The target is a bacterial thioredoxin fold domain-containing protein.

Target sequence: MQSSDKLIIVKFVAPHCGSCITLKPVLEQLATEYADRLHLVEIDIVEETEMAIELGIRNAPTVVLFKQQQELARIAGLKPKKQYLEMVQQAL

Starting antibody Fv, numbered sequentially along each chain: VH: QVQLVQSGAEVKKPGASVKVSCKASGYTLTDHFIHWVRQAPGQGLEWIGEFVPKYSVINYNEKFKSKATMTVDTSTNTAYMELSSLRSEDTAVYYCASRNIYLAPGAMQYWGQGTLVTVSS VL: DIQMTQSPSSLSASVGDRVTITCSASSSDVIFYWYQQKPGKAPKLLIYDADTLQSGVPSRFSGSGSGTDYTFTISSLQPEDIATYYCQQREDDTITFGQGTKVEIK

All structures here, and all gains, losses and ties, are computed rather than measured.

## VL Ile31Leu

Per the model, VL Ile31Leu probably boosts affinity. In CDR-L1, isoleucine rests against target Leu78 and Lys79; leucine keeps both and adds Pro80. Moving the branch outward seems to fit this loop's nonpolar surface better. This mutant becomes the parent.

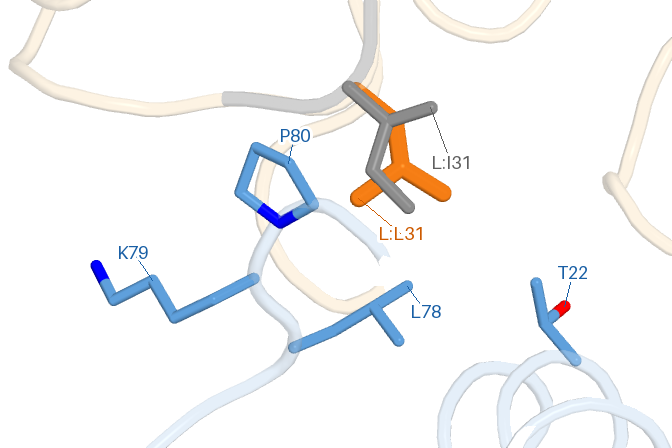
VL Ile31Leu beside target Leu78, Lys79 and Pro80, with the old side chain gray, the new one orange and target residues blue. The close-ups each come from a single predicted structure, whose polar contacts are dashed; the discussion ignores those that don't recur across predictions.

## VH Tyr102Asn

Relative to the parent, VH Tyr102Asn makes a poorer predicted binder. The CDR-H3 tyrosine only grazes target Lys24 and Pro25, as asparagine does Pro25 and Gln29. The cost may be indirect: despite some new packing elsewhere, VL Asp29 and Asp92 lose their hydrogen bonds to target Gln83 and Leu78, respectively.

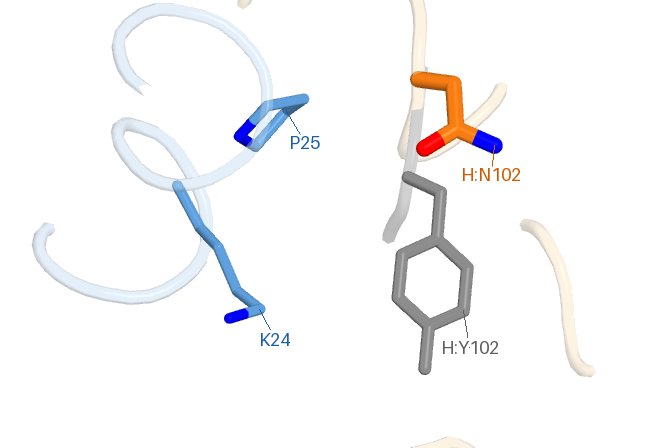
VH Tyr102Asn with target Lys24 and Pro25.

## VL Val30Leu

The VL Val30Leu mutant is predicted to perform worse than the parent. Either CDR-L1 side chain merely brushes target Pro80, so the contacts do not explain the drop.

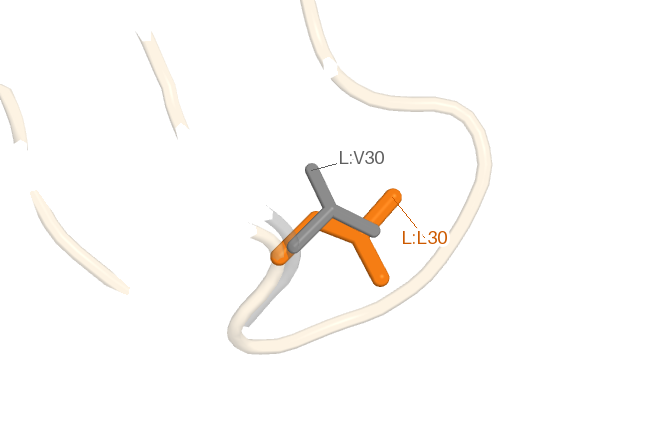
VL Val30Leu, with no target residue near enough to draw.

## VL Arg90Phe

The computed affinity of VL Arg90Phe trails far behind the parent's. In the parent, this CDR-L3 arginine hydrogen-bonds to target Thr22. Phenylalanine lacks both its donor groups and its charge, a plausible cause, though the mutant cannot be placed reliably on the target.

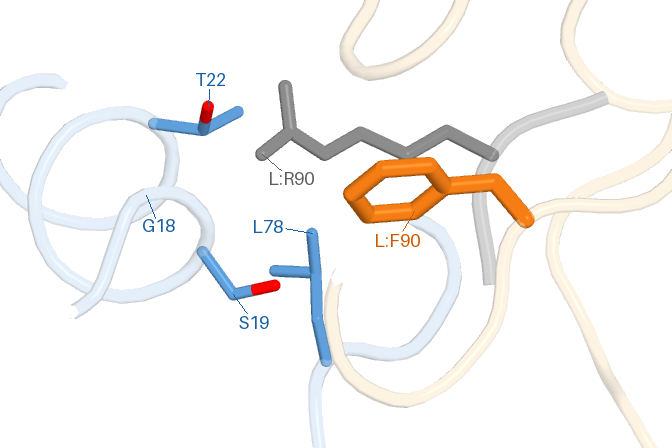
VL Arg90Phe with target Gly18, Ser19, Thr22 and Leu78.

## VL Val30Thr

According to the model, VL Val30Thr probably lowers affinity. Threonine skims target Pro80 as valine does, and VH Pro105 gains packing against target Thr22, neither of which explains a loss. With leucine also disfavored, CDR-L1 may need a compact, nonpolar residue here for its own shape.

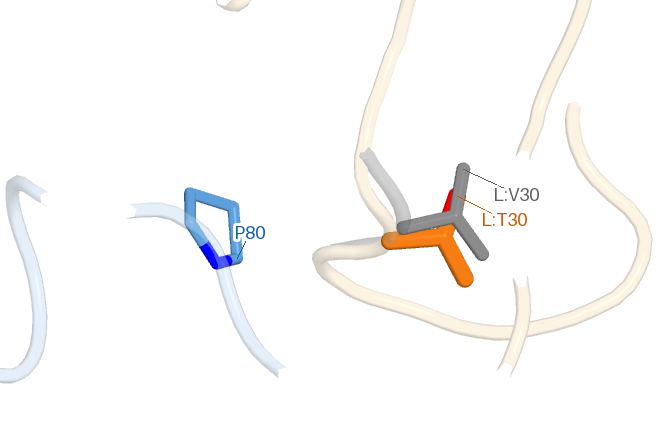
VL Val30Thr beside target Pro80.

## VL Leu31Thr

VL Leu31Thr is expected to make a much poorer binder than the parent. Leucine spans target Leu78, Lys79 and Pro80, whereas the mutant's binding geometry is uncertain. Threonine is presumably too short and polar to cover that patch.

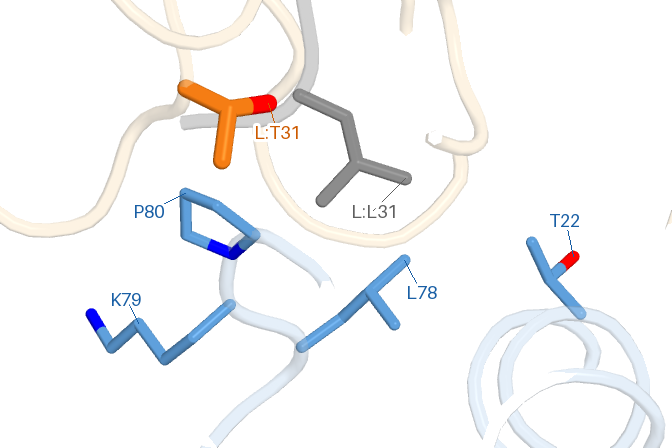
VL Leu31Thr with target Thr22, Leu78, Lys79 and Pro80.

## VL Asp29Tyr

In the model, VL Asp29Tyr performs far worse than the parent. The CDR-L1 aspartate accepts a hydrogen bond from target Gln83, while tyrosine just leans against that residue. A bulky ring appears a poor substitute for a carboxylate paired with the amide.

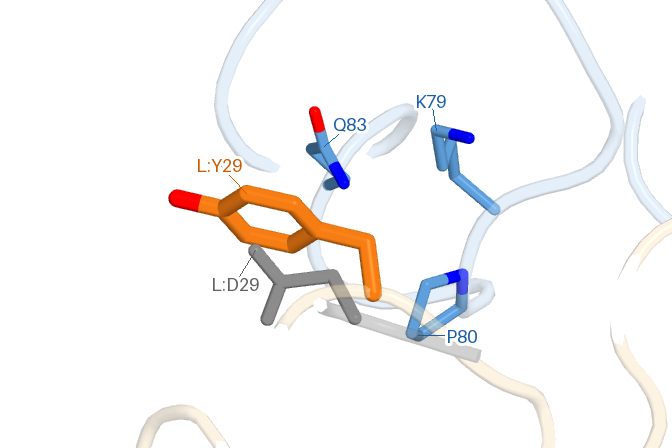
VL Asp29Tyr near target Lys79, Pro80 and Gln83.

## VH Phe33Tyr

The predicted affinity of VH Phe33Tyr falls far below the parent's. The CDR-H1 phenylalanine lies against target Gly18, Ile21 and Thr22. Tyrosine trades that packing for a hydrogen bond to the Thr22 backbone, and VH Ile101 comes off target Ile21. Accommodating the hydroxyl seems to cost more than the bond returns.

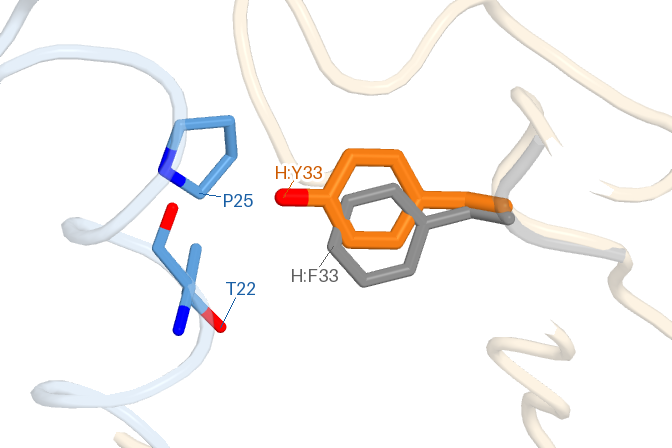
VH Phe33Tyr near target Thr22 and Pro25, with the old binder overlaid on the new pose.

## VH Val57Tyr

Per the model, VH Val57Tyr probably raises affinity. The CDR-H2 valine contacts target His16 and Ile21; tyrosine retains both and reaches Gly18, which VL Asp93 now also meets. Glycine leaves its backbone accessible, which likely suits a flat ring. This mutant, still carrying VL Leu31, becomes the parent.

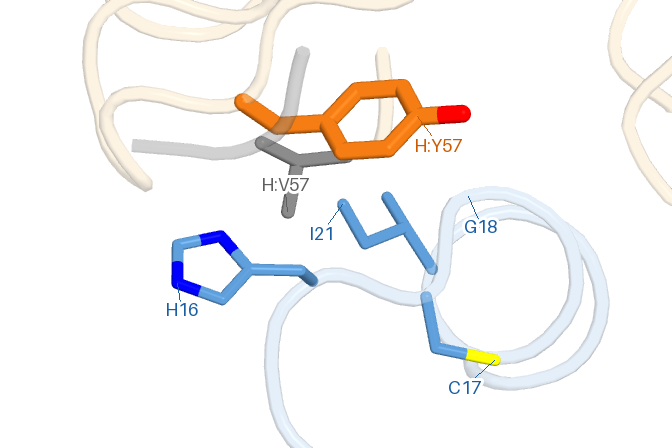
VH Val57Tyr with target His16, Cys17, Gly18 and Ile21.

## VH Tyr55Leu

Compared with the new parent, VH Tyr55Leu gives a weaker predicted binder. Leucine keeps this CDR-H2 position's contact with target Ile21 and adds Pro25, but the Fv shifts. VH Phe33 leaves target Gly18 and Ile21, and VH Tyr57 leaves target His16. Their new contacts with target Thr22 apparently do not compensate.

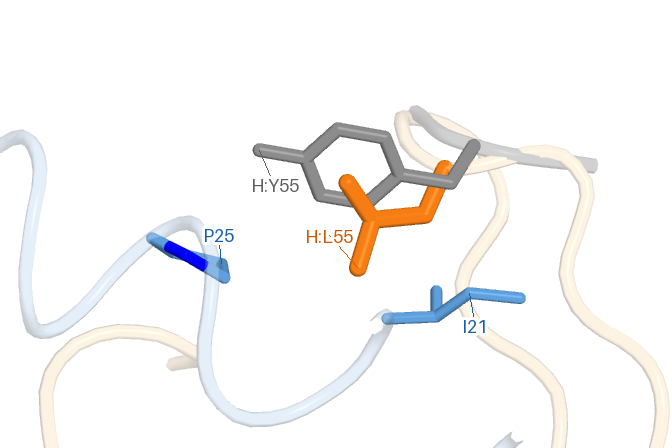
VH Tyr55Leu near target Ile21 and Pro25, with the old binder overlaid on the new pose.

## VL Leu31Ser

The VL Leu31Ser mutant is computed to perform much worse than the parent. Where leucine covers target Leu78 through Pro80, serine scarcely reaches Lys79 and Pro80. VH contacts rearrange too, with VH Arg99 losing its hydrogen bond to target Thr22. As with threonine, the likely problem is missing hydrophobic bulk.

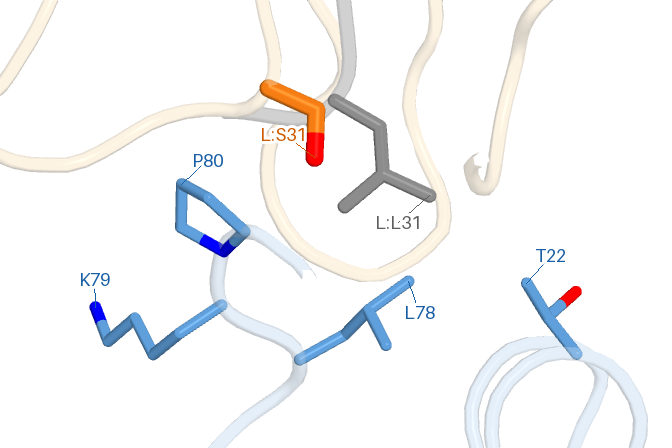
VL Leu31Ser with target Thr22, Leu78, Lys79 and Pro80.

## VH Pro105Glu

The modelled affinity of VH Pro105Glu exceeds the parent's. Neither residue makes a persistent target contact, so the interface offers no explanation. Releasing proline's constraint on CDR-H3 might help, as might the added charge. The change is carried forward.

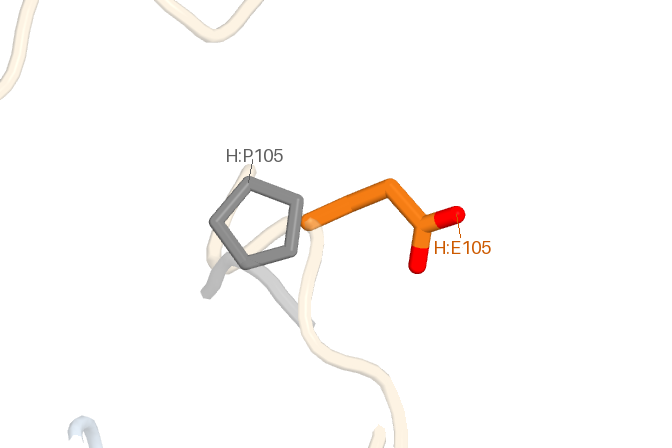
VH Pro105Glu, with no target residue near enough to draw.

## VH Ala107Gly

By the model's estimate, VH Ala107Gly probably leaves affinity about the same. This CDR-H3 position has no lasting target contact with or without its methyl group. The parent stays as it is.

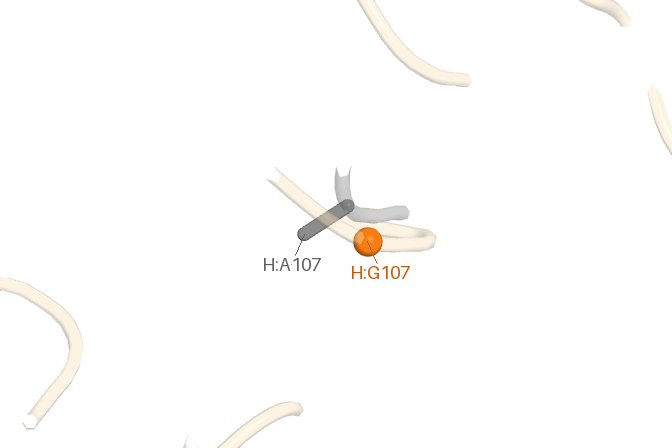
VH Ala107Gly, with no target residue within drawing range.

## VH Ala104Gly

The expected affinity of VH Ala104Gly roughly equals the parent's. The CDR-H3 alanine sits against target Val26, while glycine only skirts Thr22, Pro25 and Val26. VL Asp29 also loses its packing against target Pro80. These contacts seem dispensable, and the parent is retained.

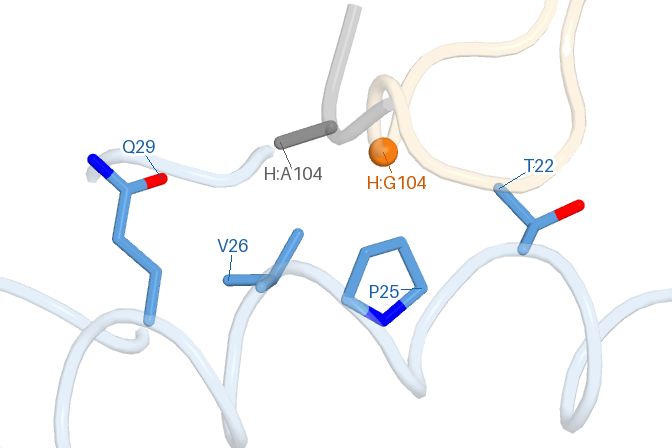
VH Ala104Gly with target Thr22, Pro25, Val26 and Gln29.

## VH Ala104Gly/VH Ala107Gly/VL Phe32Leu

The VH Ala104Gly/VH Ala107Gly/VL Phe32Leu mutant is predicted to outperform the parent, and all three changes are kept. VH Gly104 again loosens the contact with target Val26, while VH 107 and VL 32, in CDR-L1, have no consistent target contact before or after. However, VH Glu105 now lies against target Val26 and Pro80 and hydrogen-bonds to the Lys81 backbone.

A more flexible CDR-H3 and a smaller VL side chain may let the glutamate settle in. Each glycine alone is neutral and VL Phe32Leu is never tried separately, so no single change can be credited.

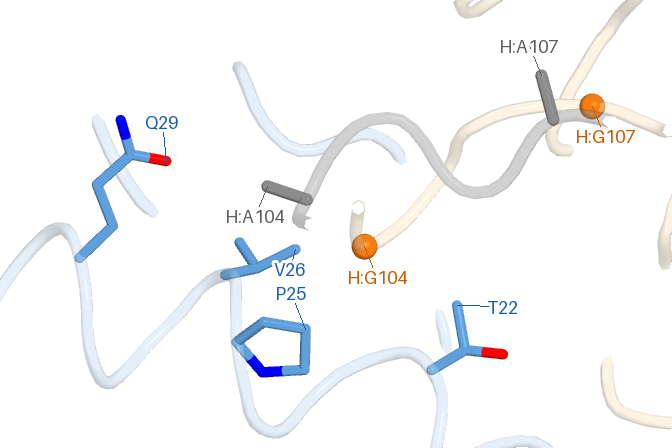
VH Ala104Gly/Ala107Gly with target Thr22, Pro25, Val26 and Gln29.

## The resulting design

The best design overall combines VH Val57Tyr/Ala104Gly/Pro105Glu/Ala107Gly with VL Ile31Leu/Phe32Leu. It is predicted to bind far better than the starting Fv, through a confidently modelled interface.

Final sequence: VH: QVQLVQSGAEVKKPGASVKVSCKASGYTLTDHFIHWVRQAPGQGLEWIGEFVPKYSYINYNEKFKSKATMTVDTSTNTAYMELSSLRSEDTAVYYCASRNIYLGEGGMQYWGQGTLVTVSS VL: DIQMTQSPSSLSASVGDRVTITCSASSSDVLLYWYQQKPGKAPKLLIYDADTLQSGVPSRFSGSGSGTDYTFTISSLQPEDIATYYCQQREDDTITFGQGTKVEIK

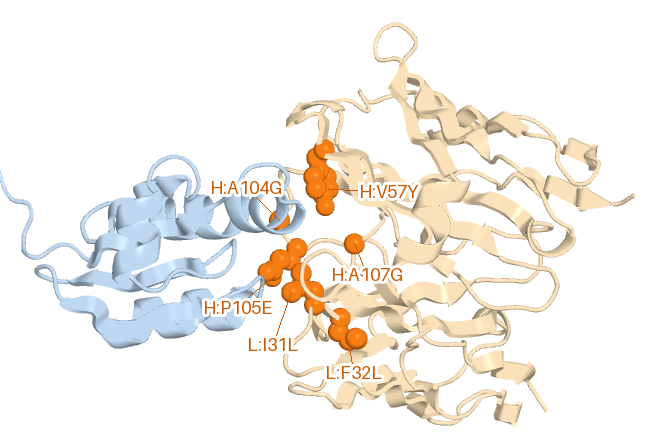
The final complex, with the target pale blue, the binder pale orange and side chains that differ from the start as orange spheres.

## What the target wants

The predictions favor nonpolar packing on two patches. Around target His16 to Ile21, they prefer aromatic rings at VH Phe33, Tyr55 and Tyr57, supported by VH Ile101; in the final complex, VH Tyr57 also hydrogen-bonds to the target Gly18 backbone. On target Leu78 to Pro80, they prefer leucine at VL 31.

Polar partners complete the favored interface. VL Asp29 bonds to target Gln83, VH Arg99 to target Thr22, VL Asp92 and Asp93 to target Ser19, and VH Glu105 to the target Lys81 backbone, while VL Asp51 forms a salt bridge with target Lys82.

The predictions argue most strongly against small polar residues at VL 31, a hydroxyl on VH Phe33, and the aromatic replacements tried at VL Asp29 and Arg90. They also favor keeping VL Val30 and VH Tyr102, however little these touch the target.